The target is a TfoX/Sxy family protein from a Chloroflexota bacterium.

Target sequence: MPSQKIKAKSEKPKRAMPAFTKAPEEMVSLFERAMKDFPMAEMRKMFGYPAAFVNGNMFTGLFQEEMFLRLSDEDRAAIRKEYGTPLFEPMPGRPMRGYVLVPKYVRNSPKLLHMWLMKGMEYCKSLPAKVKRGRKSS

Starting nanobody binder, numbered sequentially along the chain: QVQLVESGGGLVQPGGSLRLSCVDSRSNAEFPQYNWYRQAPGKERELVAALDFLGRTNYADSVKGRFTISRDNAKNTVYLQMRDLKPEDTAVYYCNLREFGRYDGGPWGQGTQVTVSS

Folding the sequences together gives this model.
């Protein structure tokens, strides 16, 4: 069968260098809206994805199409028991310690999302503060 | 402590090729992104290529199709293969390691000079 030429790709307009795959715009908007209630959080890009830190400890952010959240052992067990959400695995089979994915049901409920984000932030505030990694000055 | 050491720079004619190397002596990052940056005299440092722990790559528009970033895990080495070099590629090239979830920007190498000239 002769190959069909479905469509030749045209050159796209020039744009800024993207970091890998971006989070969907709707997820970025959801995350930015949620973070308005957390003005104490420091926002940073992690591999091109928005993430939030408190005292230098990351407590939440986006990765690919998901939102992740760092929680105490107790709260992590609770959210997993209630919603069955998986651990956050930035690489399949290799979970990032302390992190879970935020269930779709939770992230689509502003009140639930706020409550769980508060739990994550409060936990991370209780951790030792982090500063910039040591410089080669001493 | 992570220590990055670049090598492979030099003088090359336009159209030529060079392969830069960056050895990561500690190799204990769980979720690394390795970056190559470059800085020409009088210009700001710019990101040229990136390779993350999932094997995904990203390139500056000015080098797409000419540069390739890769990693040899057995040698803890990240490469930047540069082909069809142009005078505007002249710069000091730096290797940088980022880890997902780390607040700081990670360690940097010392840089290696690439000069493209007739």
């Amino acid at each position: 069968m002769p190959s069909q030429k479905i469509k030749a790709k045209s050159e796209k307009p020039k744009r800024a260098m993207p970091a890998f795959t971006k989070a969907p715009e709707e997820m970025v908007s959801l995350f930015e809206r949620a973070m308005k209630d957390f003005p104490m959080a420091e926002m940073r890009k992690m591999f091109g994805y928005p993430a939030a830190f408190v005292n230098g400890n990351m407590f939440t952010g986006l990765f690919q199409e998901e939102m992740f959240l760092r929680l105490s052992d107790e709260d992590r067990a609770a959210i997993r028991k209630e919603y069955g959400t998986p651990l956050f695995e930035p690489m399949p089979g290799r979970p990032m310690r302390g992190y879970v994915l935020v269930p779709k049901y939770v992230r689509n409920s502003p009140k639930l999302l706020h409550m769980w984000l508060m739990k994550g932030m409060e936990y991370c505030k209780s951790l030792p503060a982090k500063v910039k990694r040591g410089r080669k000055s001493s | 402590q992570v220590q990055l050491v670049e090598s492979g720079g030099g003088l090359v004619q336009p159209g030529g090729s060079l392969r830069l190397s960056c050895v990561d002596s500690r190799s204990n990052a769980e979720f690394p992104q390795y970056n190559w940056y470059r800085q020409a005299p009088g210009k700001e440092r710019e990101l040229v290529a990136a390779l993350d722990f999932l094997g995904r790559t990203n390139y500056a528009d000015s080098v797409k199709g000419r540069f390739t970033i890769s990693r040899d895990n057995a040698k803890n080495t990240v490469y930047l293969q540069m082909r069809d070099l142009k005078p505007e590629d002249t710069a000091v090239y730096y290797c940088n390691l980022r880890e997902f979830g780390r607040y700081d920007g990670g360690p940097w190498g010392q840089g290696t000079q690439v000069t493209v000239s007739s």

All structures and binding effects here are computed from modelled interfaces, not measured.

Suppose the binder carries Phe31Gly in CDR1. Does it bind the target more poorly?

Prediction: Yes, far more poorly. Phe31 lies against target Pro90, Met91, Arg94 and Met96, whereas the glycine variant has no reliable pose. Removing the ring probably leaves this largely nonpolar patch uncovered. The starting design remains the baseline.

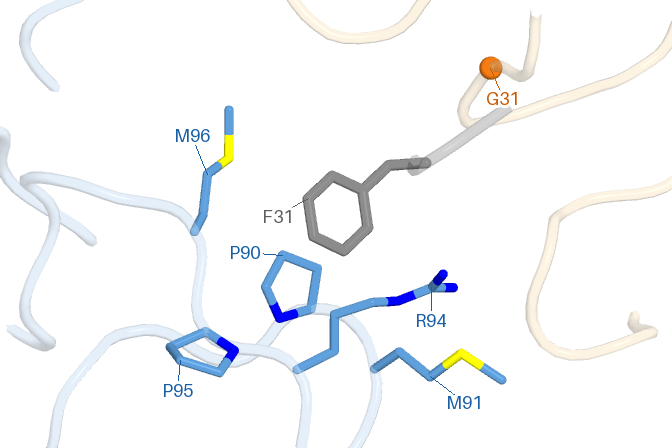
Phe31Gly is overlaid on the baseline pose near target Pro90, Met91, Arg94 and Met96, with the old side chain gray, the new residue orange and the target blue. Each close-up shows one of several predicted models, with close polar atoms joined by dashes; the text counts only contacts that most of the models share.

With Phe31Val instead, would the binder hold on more firmly?

Prediction: No, far less firmly. No dependable pose emerges. Valine is hydrophobic but short, so the patch seems to need reach as well as nonpolar character.

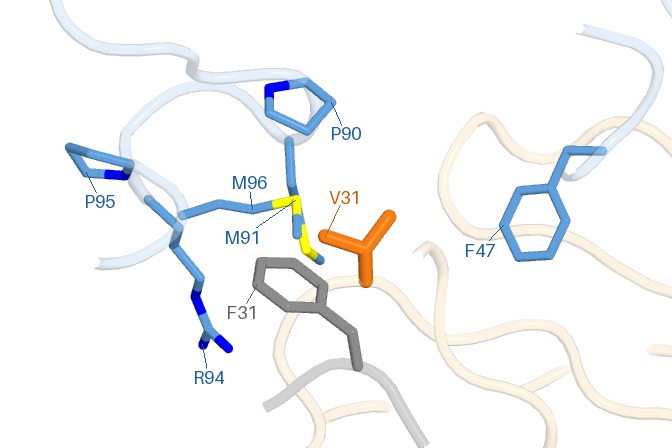
Phe31Val is shown with target Phe47, Pro90, Met91, Arg94 and Met96.

Should we worry that Phe31His might wreck binding?

Prediction: Yes, binding worsens greatly. Again the binder's placement is uncertain. Histidine keeps a flat ring, but a smaller, more polar one, which probably suits proline and methionine neighbours poorly.

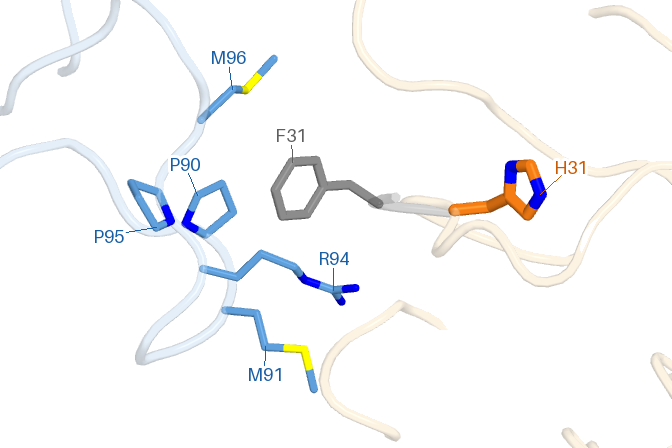
Phe31His is overlaid on the baseline pose near target Pro90, Met91, Arg94 and Met96.

Suppose Asn58Phe in CDR2 and Glu99Trp in CDR3 are both present. Is this a poorer binder?

Prediction: Yes, a much poorer one. Asn58 only grazes target Ala19 and Phe20, and Glu99 grazes Phe47. With two bulky rings in their place, no convincing complex forms. Crowding is possible, but neither replacement can be blamed individually.

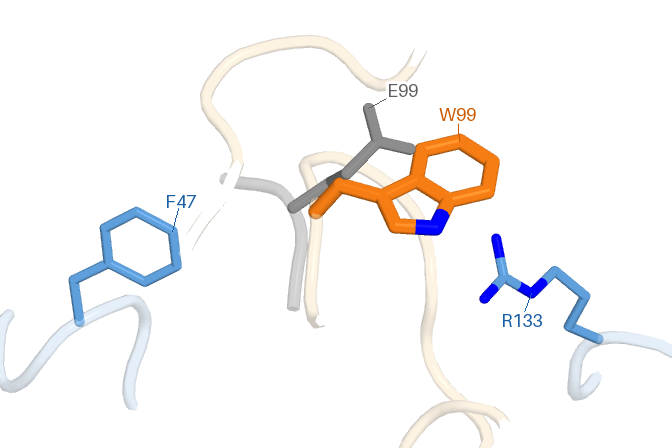
Glu99Trp is overlaid on the baseline pose with target Phe47 and Arg133.

Would Phe53Leu in CDR2 give a firmer hold?

Prediction: No, a far weaker one. Binder Phe53 nestles against target Phe47, Phe63, Pro90 and Met91, while the leucine variant cannot be placed reliably. Leucine probably lacks the broad face needed among these rings.

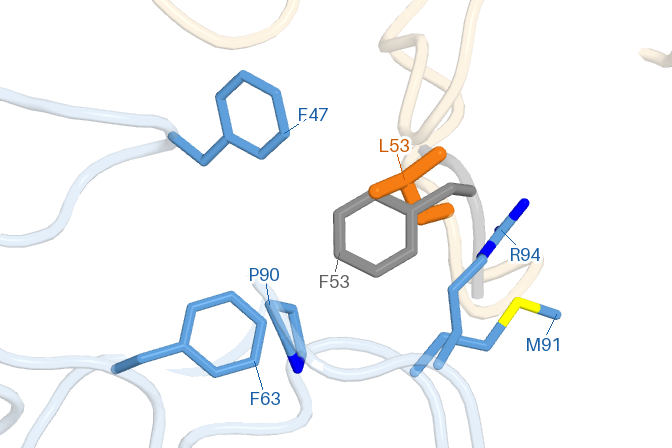
Phe53Leu is overlaid on the baseline pose near target Phe47, Phe63, Pro90 and Met91.

Is Gln33Met in CDR1 a threat to binding?

Prediction: No, it should enhance it. Glutamine rests on target Phe47 alone. With methionine the pose shifts, and the side chain also reaches Pro18 and Phe20. A flexible, nonpolar chain plausibly suits these rings better than an amide does. Met33 joins the baseline.

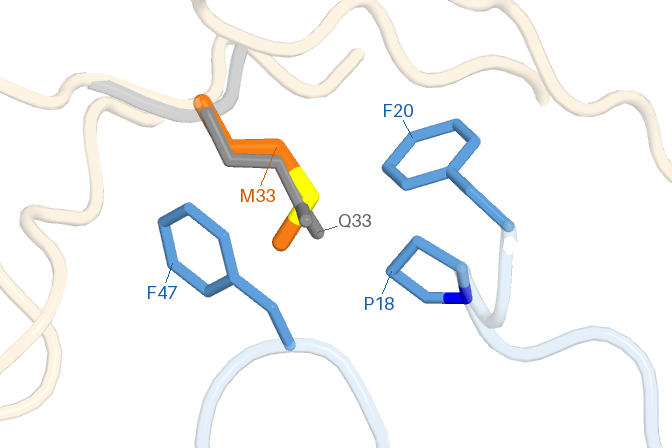
Gln33Met is shown with target Pro18, Phe20 and Phe47.

Suppose this baseline gains Asp104Trp in CDR3. Does binding become poorer?

Prediction: Yes, far poorer. Asp104 sits against target Arg133, its salt-bridge partner in the starting design. The tryptophan variant has no trustworthy pose. Lost negative charge, added bulk or both could be responsible.

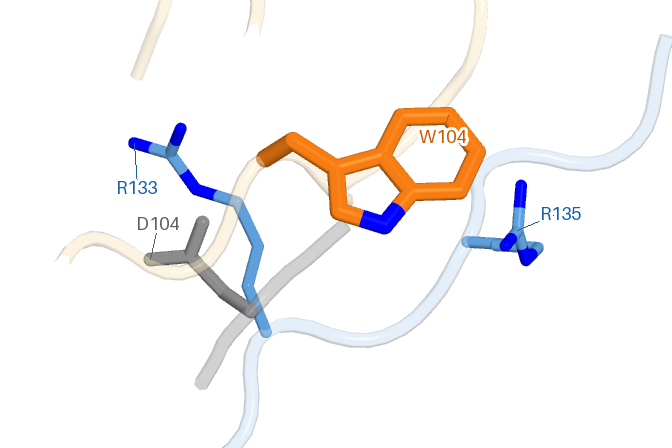
Asp104Trp is overlaid on the baseline pose with target Arg133 and Arg135.

With Thr57Ile in CDR2 and Arg102Ser in CDR3, would the binder grip more firmly?

Prediction: Yes, more firmly. Thr57 brushes target Phe20, and in the shifted pose isoleucine brushes Met17, Pro18 and Ala19 too. Arg102 lightly touches target Met46, while serine skims both Met46 and Phe53. Binder Tyr103 also gains contact with target Val131. Extra nonpolar surface may help, as may less positive charge facing a basic target, but this round cannot separate them. Both replacements are kept.

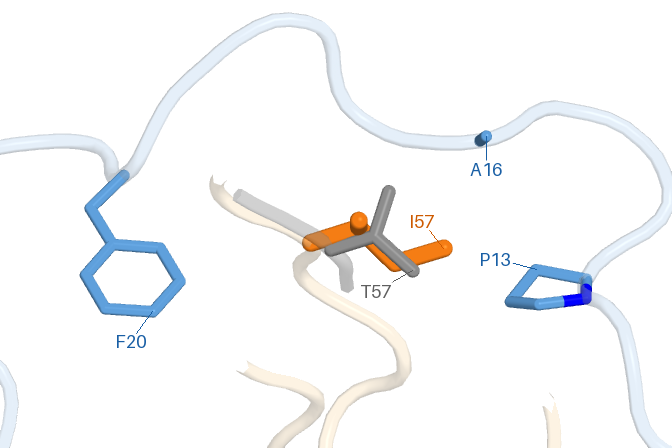
Thr57Ile is shown with target Pro13, Ala16 and Phe20, the old binder laid onto the new pose.

Should we fear for binding with Gly101Leu in CDR3?

Prediction: Yes, it deteriorates sharply. Gly101 lies just within reach of target Met46, Phe53, Met58 and Met96, and leucine leaves the pose unresolved. Even beside hydrophobic residues, there may be too little room, or the loop may need glycine's flexibility.

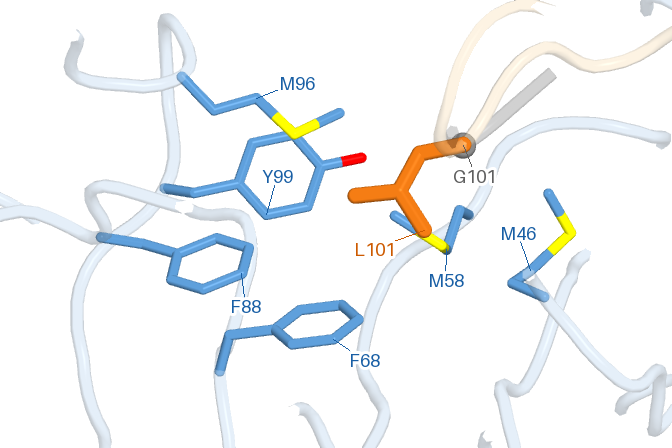
Gly101Leu is overlaid on the baseline pose near target Met46, Met58, Phe68, Phe88 and Met96.

Suppose Arg56Ile is present in CDR2. Is the binder any poorer?

Prediction: No, about as good as before. Arginine lies against target Phe20 and Tyr49 and hydrogen-bonds to the latter. Isoleucine, in a shifted pose, keeps only Phe20. The hydrogen bond therefore seems dispensable, or its loss is offset. The baseline keeps Arg56.

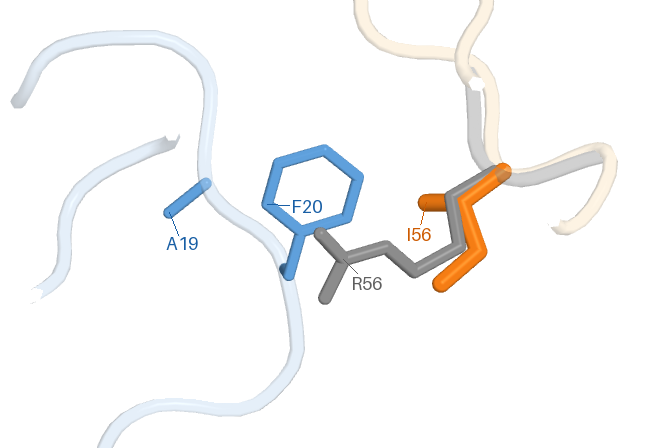
Arg56Ile is shown with target Ala19 and Phe20, the old binder laid onto the new pose.

Would Arg98Glu in CDR3 tighten the binder's hold?

Prediction: Yes, it holds more firmly. Arginine grazes target Met46 and Phe47, and glutamate grazes only Phe47. Meanwhile, binder Asp52 takes over from Asn58 against target Phe20. These contacts do not clearly explain the gain, though the charge reversal may suit a target rich in lysine and arginine. Glu98 is carried forward.

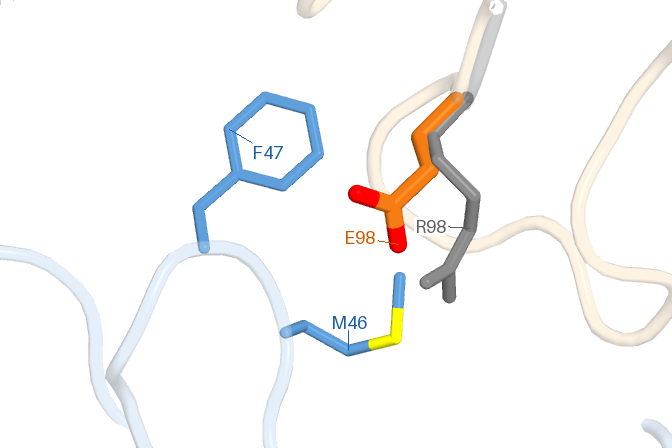
Arg98Glu is shown with target Met46 and Phe47.

Is Pro32Met in CDR1 cause for concern?

Prediction: Yes, binding worsens. Both residues make only glancing contact with target Phe47. Binder Glu98 now rests on that ring, but Glu30 loses its backbone hydrogen bond to target Arg94, and Leu54 loses its packing against target Met91. Proline's rigidity may help position the neighbouring contacts, and it stays.

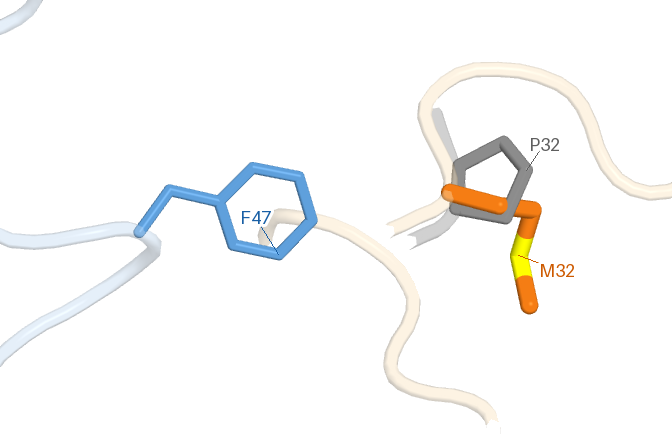
Pro32Met is shown with target Phe47, the old binder laid onto the new pose.

Suppose the binder has Leu54Ile in CDR2. Does it bind more poorly?

Prediction: Yes, more poorly. Leucine fits against target Phe63 and Met91, whereas isoleucine merely skims Gln64, Pro90 and Met91. Binder Asn58 regains target Phe20, but that does not make up the difference. The two side chains are equal in size, so branching nearer the backbone probably spoils the fit.

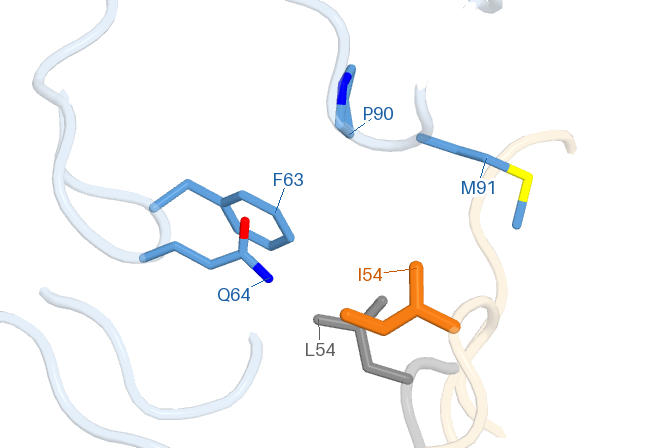
Leu54Ile is shown with target Phe63, Gln64, Pro90 and Met91.

With Phe31Lys in CDR1 and Tyr59Gln in CDR2, would the hold be firmer?

Prediction: No, far weaker. In the baseline, Phe31 covers target Pro90, Arg94 and Met96, while Tyr59 just reaches Ala16. The variant has no credible pose. Losing Phe31 is the likely cause given the earlier rounds, and lysine would bring like charge near Arg94, but Tyr59Gln may contribute.

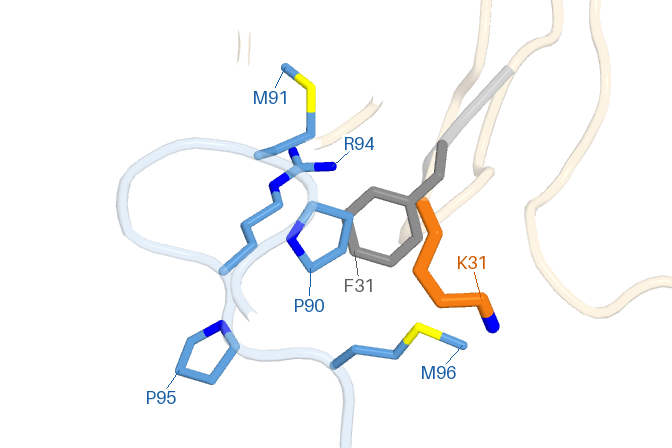
Phe31Lys is shown with target Pro90, Met91, Arg94 and Met96.

Might Gly101Arg in CDR3 damage binding?

Prediction: Yes, severely. Arginine presses against target Met58 and Met96, which glycine only approaches. Binder Asn58 gains target Phe20, while Tyr103 loses target Val131. Closer contact at position 101 thus brings no overall benefit. Since leucine also fares badly, bulk or lost backbone freedom is a likelier cause than charge alone.

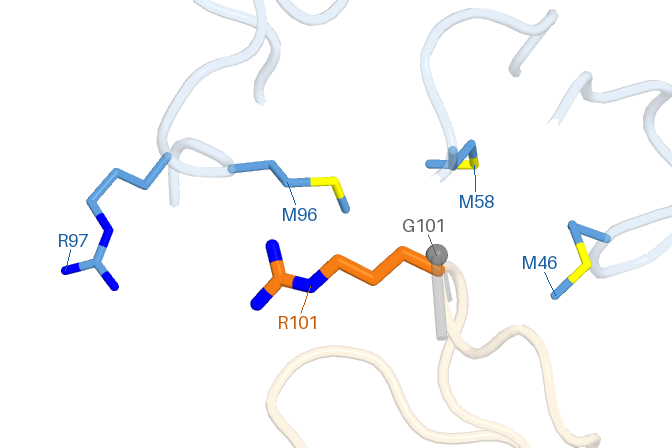
Gly101Arg is shown with target Met46, Met58, Met96 and Arg97.

The best design overall carries Gln33Met, Thr57Ile, Arg98Glu and Arg102Ser. It is predicted to bind far better than the starting design, with moderate confidence in its modelled interface.

Final sequence: QVQLVESGGGLVQPGGSLRLSCVDSRSNAEFPMYNWYRQAPGKERELVAALDFLGRINYADSVKGRFTISRDNAKNTVYLQMRDLKPEDTAVYYCNLEEFGSYDGGPWGQGTQVTVSS

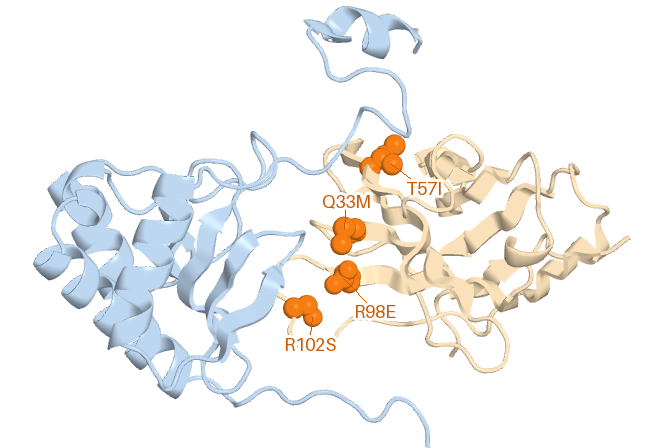
The final complex shows the target in pale blue, the binder in pale orange and the side chains that differ from the start as orange spheres.

The predictions favor a hydrophobic centre with well-matched shapes. That means phenylalanine at binder positions 31 and 53 against the target's Pro90 region, leucine at 54 against Phe63 and Met91, and methionine at 33 against Phe20 and Phe47.

Two binder residues that are never replaced also make broad modelled contacts. Phe100 sits among target Met46, Phe47, Met58, Phe63, Phe68, Phe88 and Met96. Tyr103 hydrogen-bonds to target Glu42 and Arg44 and lies along Lys130 to Lys132.

Around this centre, the predictions favor less positive charge in CDR3, with Glu98 added and Asp104 retained near the target's basic tail. Ser102 and Ile57 are supported only as a pair, and position 56 accepts arginine or isoleucine. They argue against smaller or polar residues at 31, leucine at 53, isoleucine at 54, tryptophan at 104, and paired bulky rings at 58 and 99. They also favor keeping Pro32 and Gly101, which probably help shape the binder's loops.